Substitutions in a minibinder against a Clostridium FCD domain-containing protein

A tryptophan, set in a helix among both nonpolar and charged neighbours, was the most distinctive residue of the site on this target, an FCD domain-containing protein from Clostridium.

Target sequence: MNLYEMTKNEVLEMEYNKLNKQMQEIWNQQLKNPNGWTKTKFERVIAEHKVAIMDAIWTGKIIDDKVLNDYSDIQERFKKEIGENKNIKYKF

Starting minibinder, 91 residues: MEEEEDEEERRRRRKRRIRRKIARLIRRILRILNVVVDDGGGPTKDQVLAEAAQMIAELFDEVFDEVETREEKEQFAKKLRKVRRVVFGLD

The predicted pose of the binder on its target:
Amino acid sequence: MNLYEMTKNEVLEMEYNKLNKQMQEIWNQQLKNPNGWTKTKFERVIAEHKVAIMDAIWTGKIIDDKVLNDYSDIQERFKKEIGENKNIKYKF
Amino acid sequence: MEEEEDEEERRRRRKRRIRRKIARLIRRILRILNVVVDDGGGPTKDQVLAEAAQMIAELFDEVFDEVETREEKEQFAKKLRKVRRVVFGLD
């Protein structure tokens, strides 16, 4: 499953499932107030997710609104391209 | 005839400019990655990768107006996907 097909929560759950049990417990303790390596991991995962979404938009992919709604800044910035991708698919 | 040569030359110059911007991005990312490897207790790998992702997003902004056609947008994104695969290990 491609990153641009996943919601923010789905991507974070995927990264959580890669952790051993000790790290999973730390992750769960810090969901509301991440610090240290947990904060850095969240920031990295979110940044990579955003780039994957922008890449998909510029390569003509149609992205589910559930995914776009996680990042209103990308949704607004790329509004024209998002609409163009949908129009090409449905002009037939 | 002269219009076709001028347009083709403008297209080639635009491609070179974009290619140079991508090469500069790659060098900046590699420089940041080297600092993480040398600093065993400093900024984590995730911090450097988050900054690299930000640099890629900024490059989209820099070339936004220069990449005019759908085909050029796709070519640009595909070239950056190779960089992302090497740096992040993902698509």
């Amino acid at each position: 499953m491609n990153l641009y097909e996943m919601t923010k929560n789905e991507v974070l759950e995927m990264e959580y499932n890669k952790l051993n049990k000790q790290m999973q417990e730390i992750w769960n303790q810090q969901l509301k107030n991440p610090n240290g390596w947990t904060k850095t991991k969240f920031e990295r995962v979110i940044a990579e997710h955003k780039v994957a979404i922008m890449d998909a938009i510029w390569t003509g992919k149609i992205i589910d609104d559930k995914v776009l709604n996680d990042y209103s800044d990308i949704q607004e910035r790329f509004k024209k391209e998002i609409g163009e991708n949908k129009n090409i698919k449905y002009k037939f | 005839m002269e219009e076709e040569e001028d347009e083709e030359e403008r297209r080639r110059r635009r491609k070179r400019r974009i290619r140079r911007k991508i090469a500069r991005l790659i060098r900046r990312i590699l420089r940041i990655l080297n600092v993480v490897v040398d600093d065993g207790g400093g900024p984590t790998k995730d911090q450097v990768l988050a900054e690299a992702a930000q640099m890629i997003a900024e490059l989209f902004d820099e070339v936004f107006d220069e990449v005019e056609t759908r085909e050029e947008k796709e070519q640009f994104a595909k070239k950056l996907r190779k960089v992302r695969r090497v740096v992040f290990g993902l698509d």

All structures and binding effects here were computed predictions, and experiments might show otherwise. Each trial was made from the running best and compared with it.

In trial 1, D46S was flagged as lowering predicted affinity. It removed a negative charge from the binder's second helix. Neither the start nor the variant could be placed on the target with confidence, so the comparison was uncertain and no contact explained it. The start remained the running best.

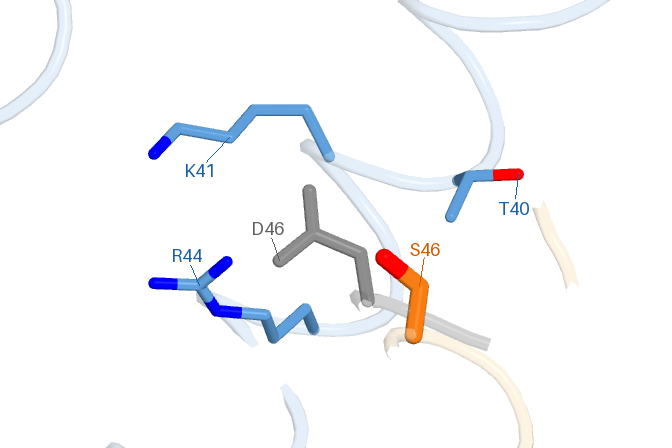
D46S, with the old side chain in gray, the new one in orange, and target Thr40, Lys41 and Arg44 in blue. These views use one predicted model apiece and draw its polar contacts as dashes; a bond that most other predictions lack is treated as absent in the text.

Trial 2 combined E5P, D61M and A77V, and predicted affinity went up. The binder now had a credible pose. Its Met61, in the second helix, lay against target Met54, Asp73, Ile74, Arg77 and Phe78, with a backbone hydrogen bond to that arginine. Its Val77, in the third helix, met target Asp55, Trp58 and Thr59, while its Pro5, in a loop, made no lasting contact. Methionine plausibly suited that partly nonpolar patch better than aspartate, though no substitution was tested alone. All three were carried forward.

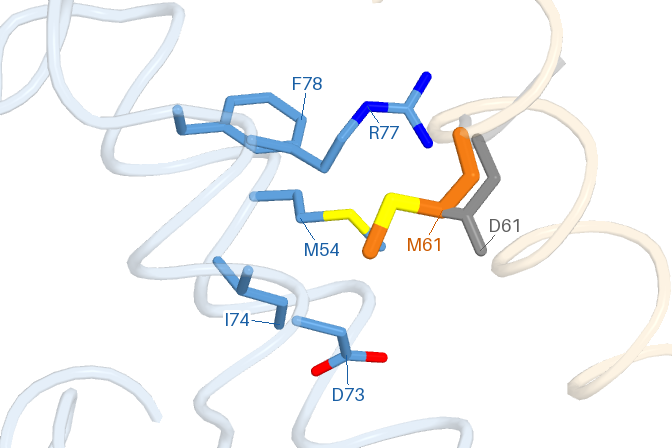
D61M, with the old binder laid onto the new pose, among target Met54, Asp73, Ile74, Arg77 and Phe78.

Following F64L in trial 3, the complex showed impaired binding in the prediction. Binder Phe64, in the second helix, had rested against target Arg77, Phe78 and Glu81. With the branched leucine replacing its flat ring, the pose became uncertain, leaving no new contacts to explain the decline.

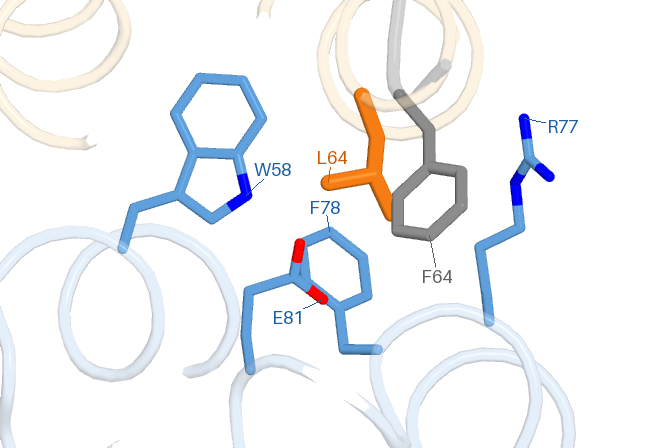
F64L beside target Trp58, Arg77, Phe78 and Glu81.

With A50P, Q54M and F60S in trial 4, the design was predicted to rank far below the running best, and it had no reliable pose. In the binder's second helix, Ala50 had touched target Arg44, Gln54 had grazed target Glu43 and Ala47, and Phe60 had covered target Met54, Asp55 and Trp58. Proline could have disrupted the helix, and serine gave up a broad nonpolar surface, but their effects could not be separated.

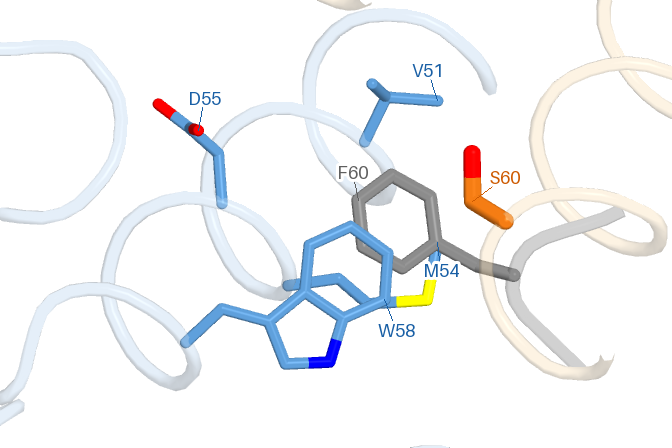
F60S beside target Val51, Met54, Asp55 and Trp58.

With F64A in place in trial 5, the binder was predicted to outperform the running best by a wide margin. Its Ala64 still touched target Arg77 and Phe78 but no longer reached target Glu81, against which binder Lys73 now packed. Target Phe78 also exchanged its contact with binder Met61 for one with binder Phe60. The methyl group may have let neighbouring side chains settle better. Since leucine had done worse than phenylalanine, shape probably mattered along with size. F64A was carried forward.

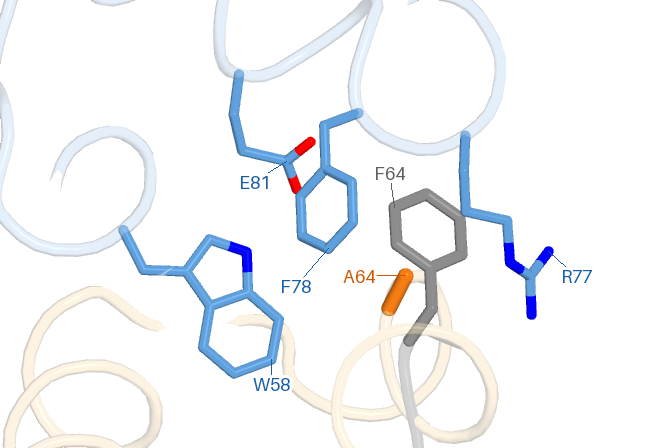
F64A beside target Trp58, Arg77, Phe78 and Glu81.

In trial 6, D46E registered as about level in predicted affinity. Binder Asp46 had only brushed target Thr40, whereas the longer glutamate lay against it and formed a salt bridge with target Arg44. The added pairing brought no evident gain, perhaps because water competes well for such charges, and the substitution was not kept.

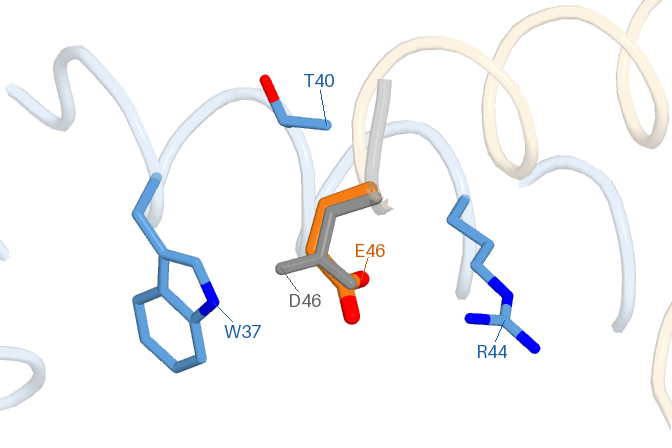
D46E near target Trp37, Thr40 and Arg44.

Predicted affinity for the V67A variant, trial 7, fell sharply. Val67, in the loop between the binder's second and third helices, had leaned on target Trp58, and alanine kept no stable contact. Binder Phe76 also lost that tryptophan, and binder Phe60 lost target Phe78. New contacts, including binder Ala64 with the tryptophan, did not compensate, which suggested that valine supported a larger nonpolar cluster around the indole ring.

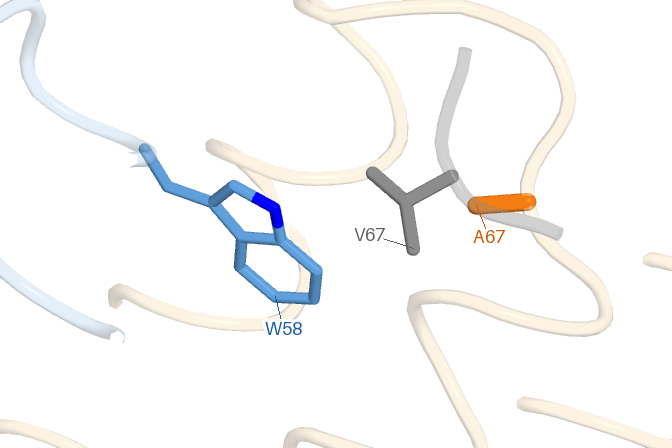
V67A beside target Trp58.

Following I56R, F60L and R81L in trial 8, modelled binding was greatly impaired. Binder Arg56, in the second helix, kept isoleucine's contact with target Val51 and added a salt bridge to target Asp55. However, the binder's third helix lost its bridges to that aspartate, from both the replaced Arg81 and the unchanged Arg84. Binder Leu60 retained target Met54 and Trp58 but not Asp55 or Phe78. Either the lost ring or the rearranged charges could have been responsible.

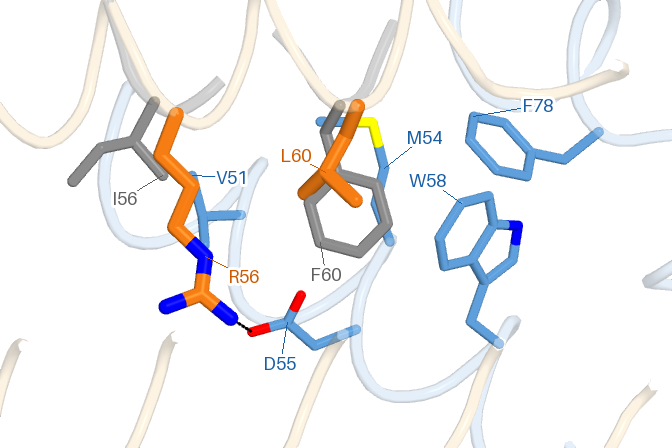
F60L and I56R among target Val51, Met54, Asp55, Trp58 and Phe78.

With F88Y in trial 9, the design was expected to rank alongside the running best. Phe88, in the binder's third helix, had lain against target Arg44. Tyrosine instead met target Glu48 and hydrogen-bonded to it, apparently an even exchange. Phenylalanine was retained.

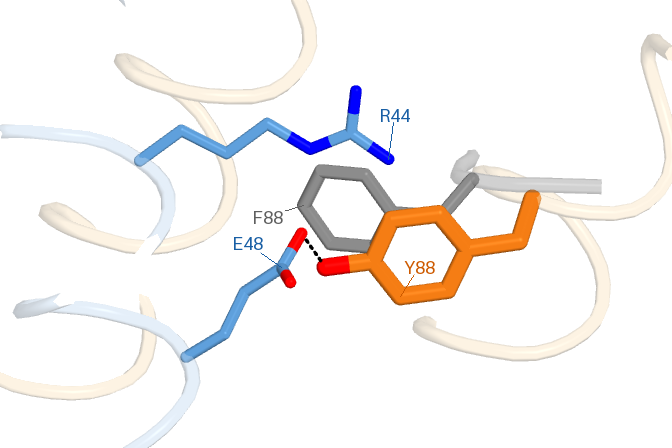
F88Y near target Arg44 and Glu48.

With Q47R, F60A and D65E in place in trial 10, the binder fell far short of the running best in the prediction and could not be positioned reliably. In its second helix, Gln47 had scarcely reached target Thr40, while Asp65 had formed a salt bridge with target Arg77. Removing the binder's Phe60 ring from target Met54, Asp55, Trp58 and Phe78 was a plausible cause, though the trial did not isolate it.

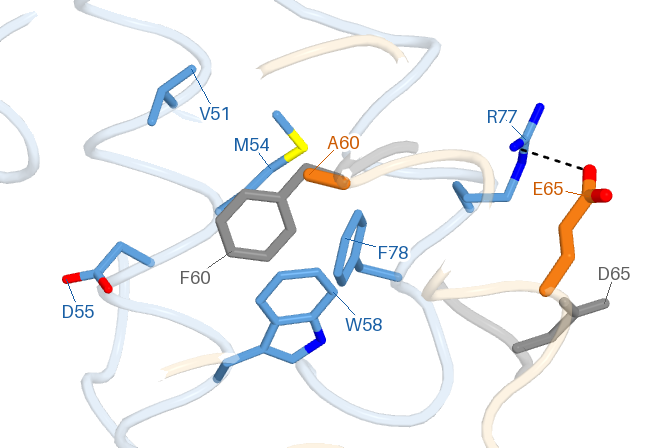
F60A and D65E among target Val51, Met54, Asp55, Trp58, Arg77 and Phe78.

In trial 11, Q54I, M61F and V67L together came out roughly flat in predicted affinity and were not kept. Binder Ile54, like glutamine, only skimmed target Glu43 and Ala47. Binder Phe61 preserved methionine's contacts and added target Ile74 and Phe78, although binder Phe60 lost the latter. Binder Leu67 stayed against target Trp58. Binder positions 61 and 67 thus seemed to accept other sizeable nonpolar side chains, at least in this combination.

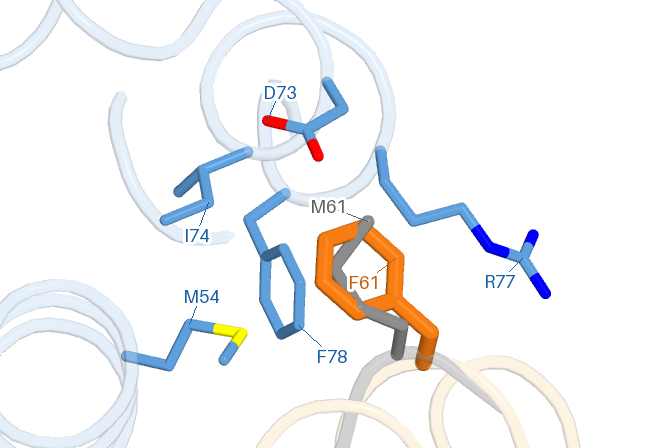
M61F among target Met54, Asp73, Ile74, Arg77 and Phe78.

Predicted affinity for the K73N variant, trial 12, dropped steeply, and no dependable pose remained. Lys73, in the binder's third helix, had packed against target Trp58 and Glu81 and formed a salt bridge with the glutamate. Lysine offers a long hydrocarbon stem and a positive tip, suited to an indole beside a carboxylate. The short, neutral asparagine presumably filled neither role.

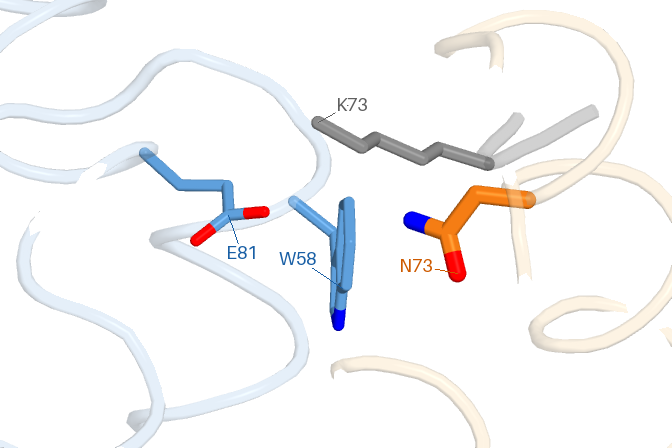
K73N beside target Trp58 and Glu81.

Following R81H in trial 13, the complex showed weaker computed binding. Binder Arg81 had formed a salt bridge with target Asp55, whereas histidine made no persistent contact with the target. Being shorter and mostly uncharged at neutral pH, it probably lacked both the reach and the charge for that pairing.

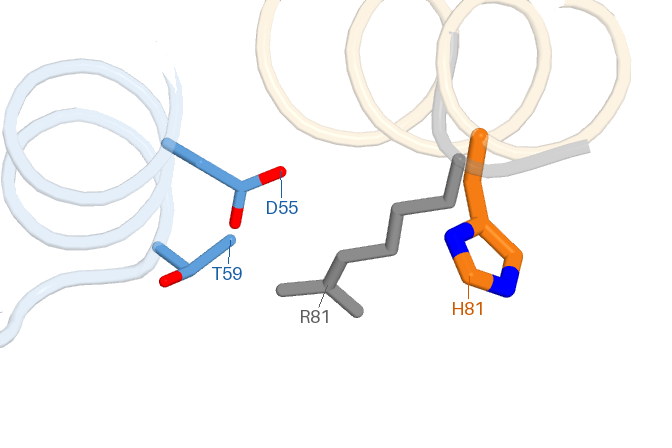
R81H near target Asp55 and Thr59.

With P43M, A57T and D65K in trial 14, the design was predicted to rank below the running best. Binder position 43, in a loop, had no regular contact before or after. Binder Ala57, in the second helix, had lightly touched target Ala47, Val51 and Met54, while threonine hydrogen-bonded to the backbone of target Ala47 and met target Lys50. Binder Lys65 put a positive charge beside target Arg77, where aspartate had made a salt bridge. Repulsion was a likely contributor, although it was not tested separately.

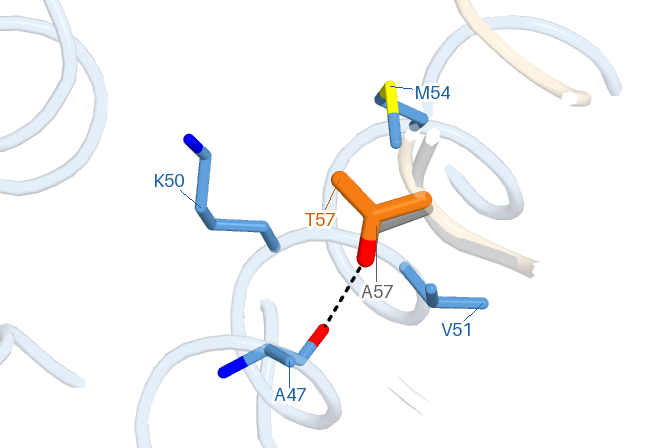
A57T among target Ala47, Lys50, Val51 and Met54.

With A50W, F60S and R84I in place in trial 15, the binder was predicted to underperform the running best severely, and its placement became uncertain. Tryptophan added bulk where binder Ala50 had met target Arg44, and serine again removed the binder's Phe60 ring. Isoleucine took away the charge of binder Arg84, which had lain against target Val51 and paired with target Asp55. Any of these could have contributed.

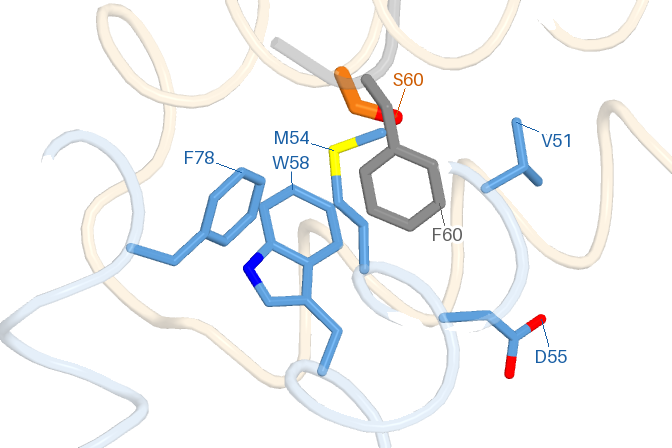
F60S, with the variant laid onto the earlier design's pose, beside target Val51, Met54, Asp55, Trp58 and Phe78.

In trial 16, D46Y, M61S and F76L were together marked far down in predicted affinity, with no trustworthy pose. Binder Asp46 had been marginal to the interface, but binder Met61 had packed against target Met54, Asp73 and Arg77, and binder Phe76, in the third helix, against target Trp58. Shrinking both nonpolar side chains may have thinned the core of the interface, though each substitution's share was unknown.

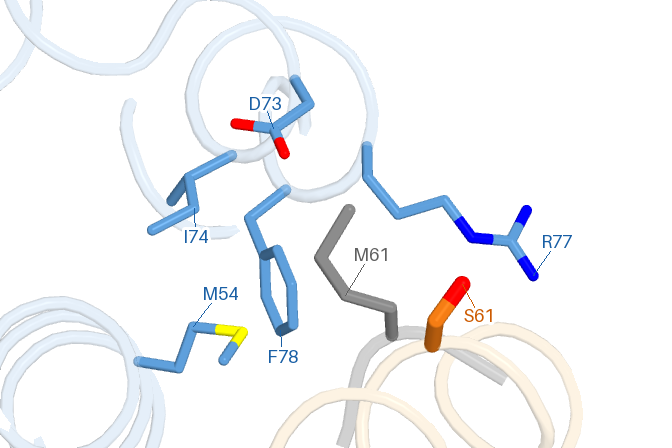
M61S, with the variant laid onto the earlier design's pose, among target Met54, Asp73, Ile74, Arg77 and Phe78.

Predicted affinity for the L49I variant, trial 17, stayed about the same. Either isomer, in the binder's second helix, rested on target Arg44. Nearby, binder Asp46 gained salt bridges to target Lys41 and Arg44, and binder Ala53 met target Ala47, while binder Phe88 lost the arginine. These shifts had little apparent net effect, and leucine was retained.

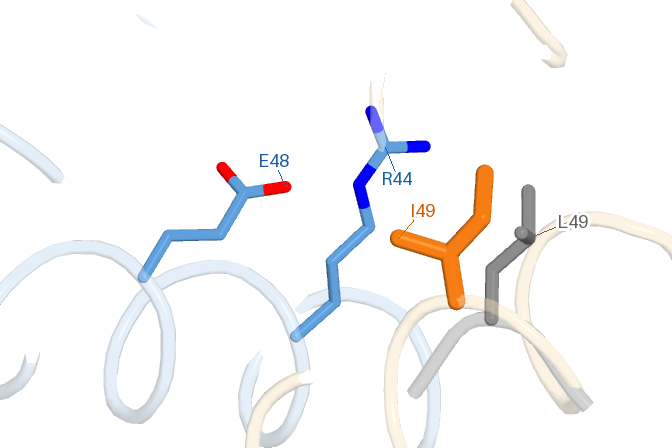
L49I near target Arg44 and Glu48.

Following K73E in trial 18, modelled binding was much weaker and the pose was no longer well defined. The binder's lysine, which had lain on target Trp58 and paired with target Glu81, gave way to a negative charge that would probably repel that glutamate. Since neutral asparagine had also done far worse, losing the lysine may have been enough without any repulsion.

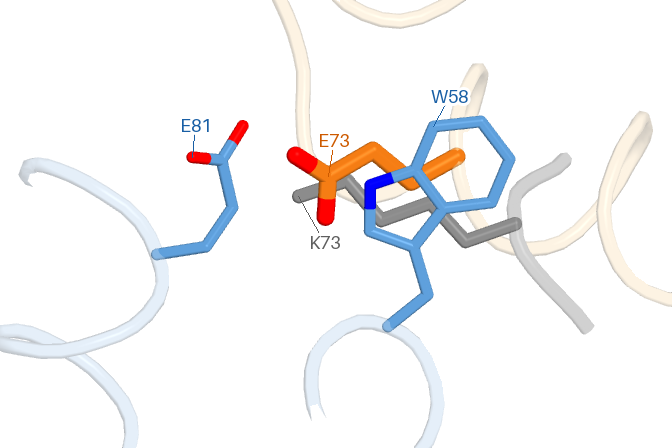
K73E beside target Trp58 and Glu81.

With F60L alone in trial 19, the design was expected to rank far below the running best. Binder Leu60 kept target Met54 and Trp58 and picked up target Val51, but lost target Asp55 and Phe78. Nonpolar character alone therefore seemed insufficient, and the broad ring was probably needed to span the target's Trp58 and Phe78. This also made the loss of binder Phe60 a more credible factor in the earlier combined trials.

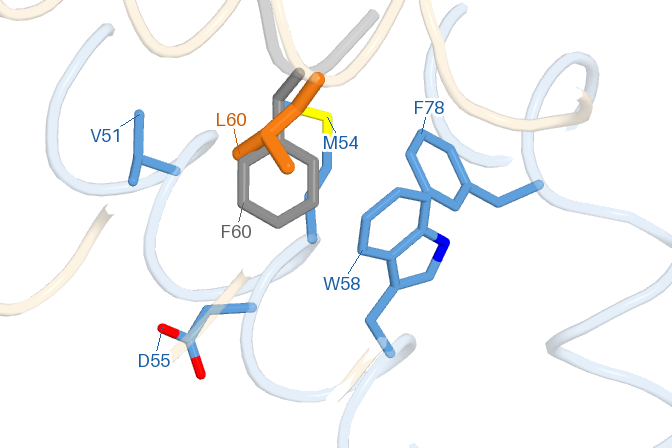
F60L among target Val51, Met54, Asp55, Trp58 and Phe78.

The overall best was the design from trial 5, carrying E5P, D61M, F64A and A77V. It ranked far above the start in predicted binding, and its interface was modelled with confidence.

Final sequence: MEEEPDEEERRRRRKRRIRRKIARLIRRILRILNVVVDDGGGPTKDQVLAEAAQMIAELFMEVADEVETREEKEQFVKKLRKVRRVVFGLD

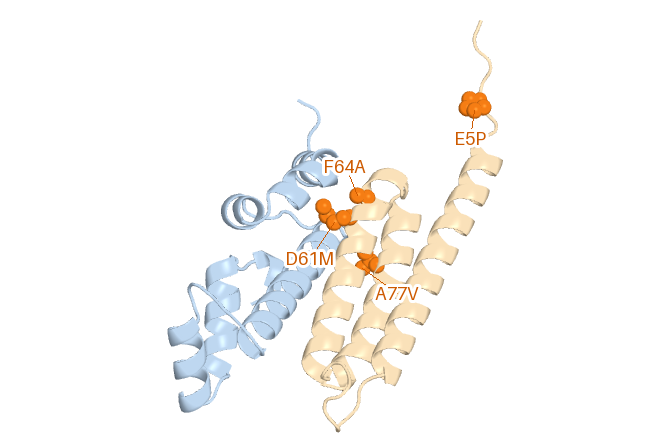
The whole final complex, with the target in pale blue, the binder in pale orange, and side chains differing from the start as orange spheres.

The predictions favored a binder that surrounded target Trp58 and covered target Met54 and Phe78 with nonpolar side chains from two helices and their connecting loop. On the binder, single substitutions gave the clearest support to phenylalanine at 60, alanine at 64 and a side chain larger than alanine at 67, where valine served and leucine was tolerated in combination. Methionine or phenylalanine at 61, Phe76 and Val77 also belonged to this binder surface, although their evidence came from combined substitutions.

Around that core, the predictions favored complementary charges: binder Lys73 against target Glu81, binder Arg81 against target Asp55 and, less directly tested, binder Arg84 against the same aspartate and binder Asp65 against target Arg77. Conservative changes at binder positions 46, 49 and 88, near target Arg44, offered no predicted gain. The binder changes to avoid, by these predictions, were removing the ring at 60, placing leucine or phenylalanine at 64, trimming 67 to alanine, and giving up the long, positive side chains at 73 and 81.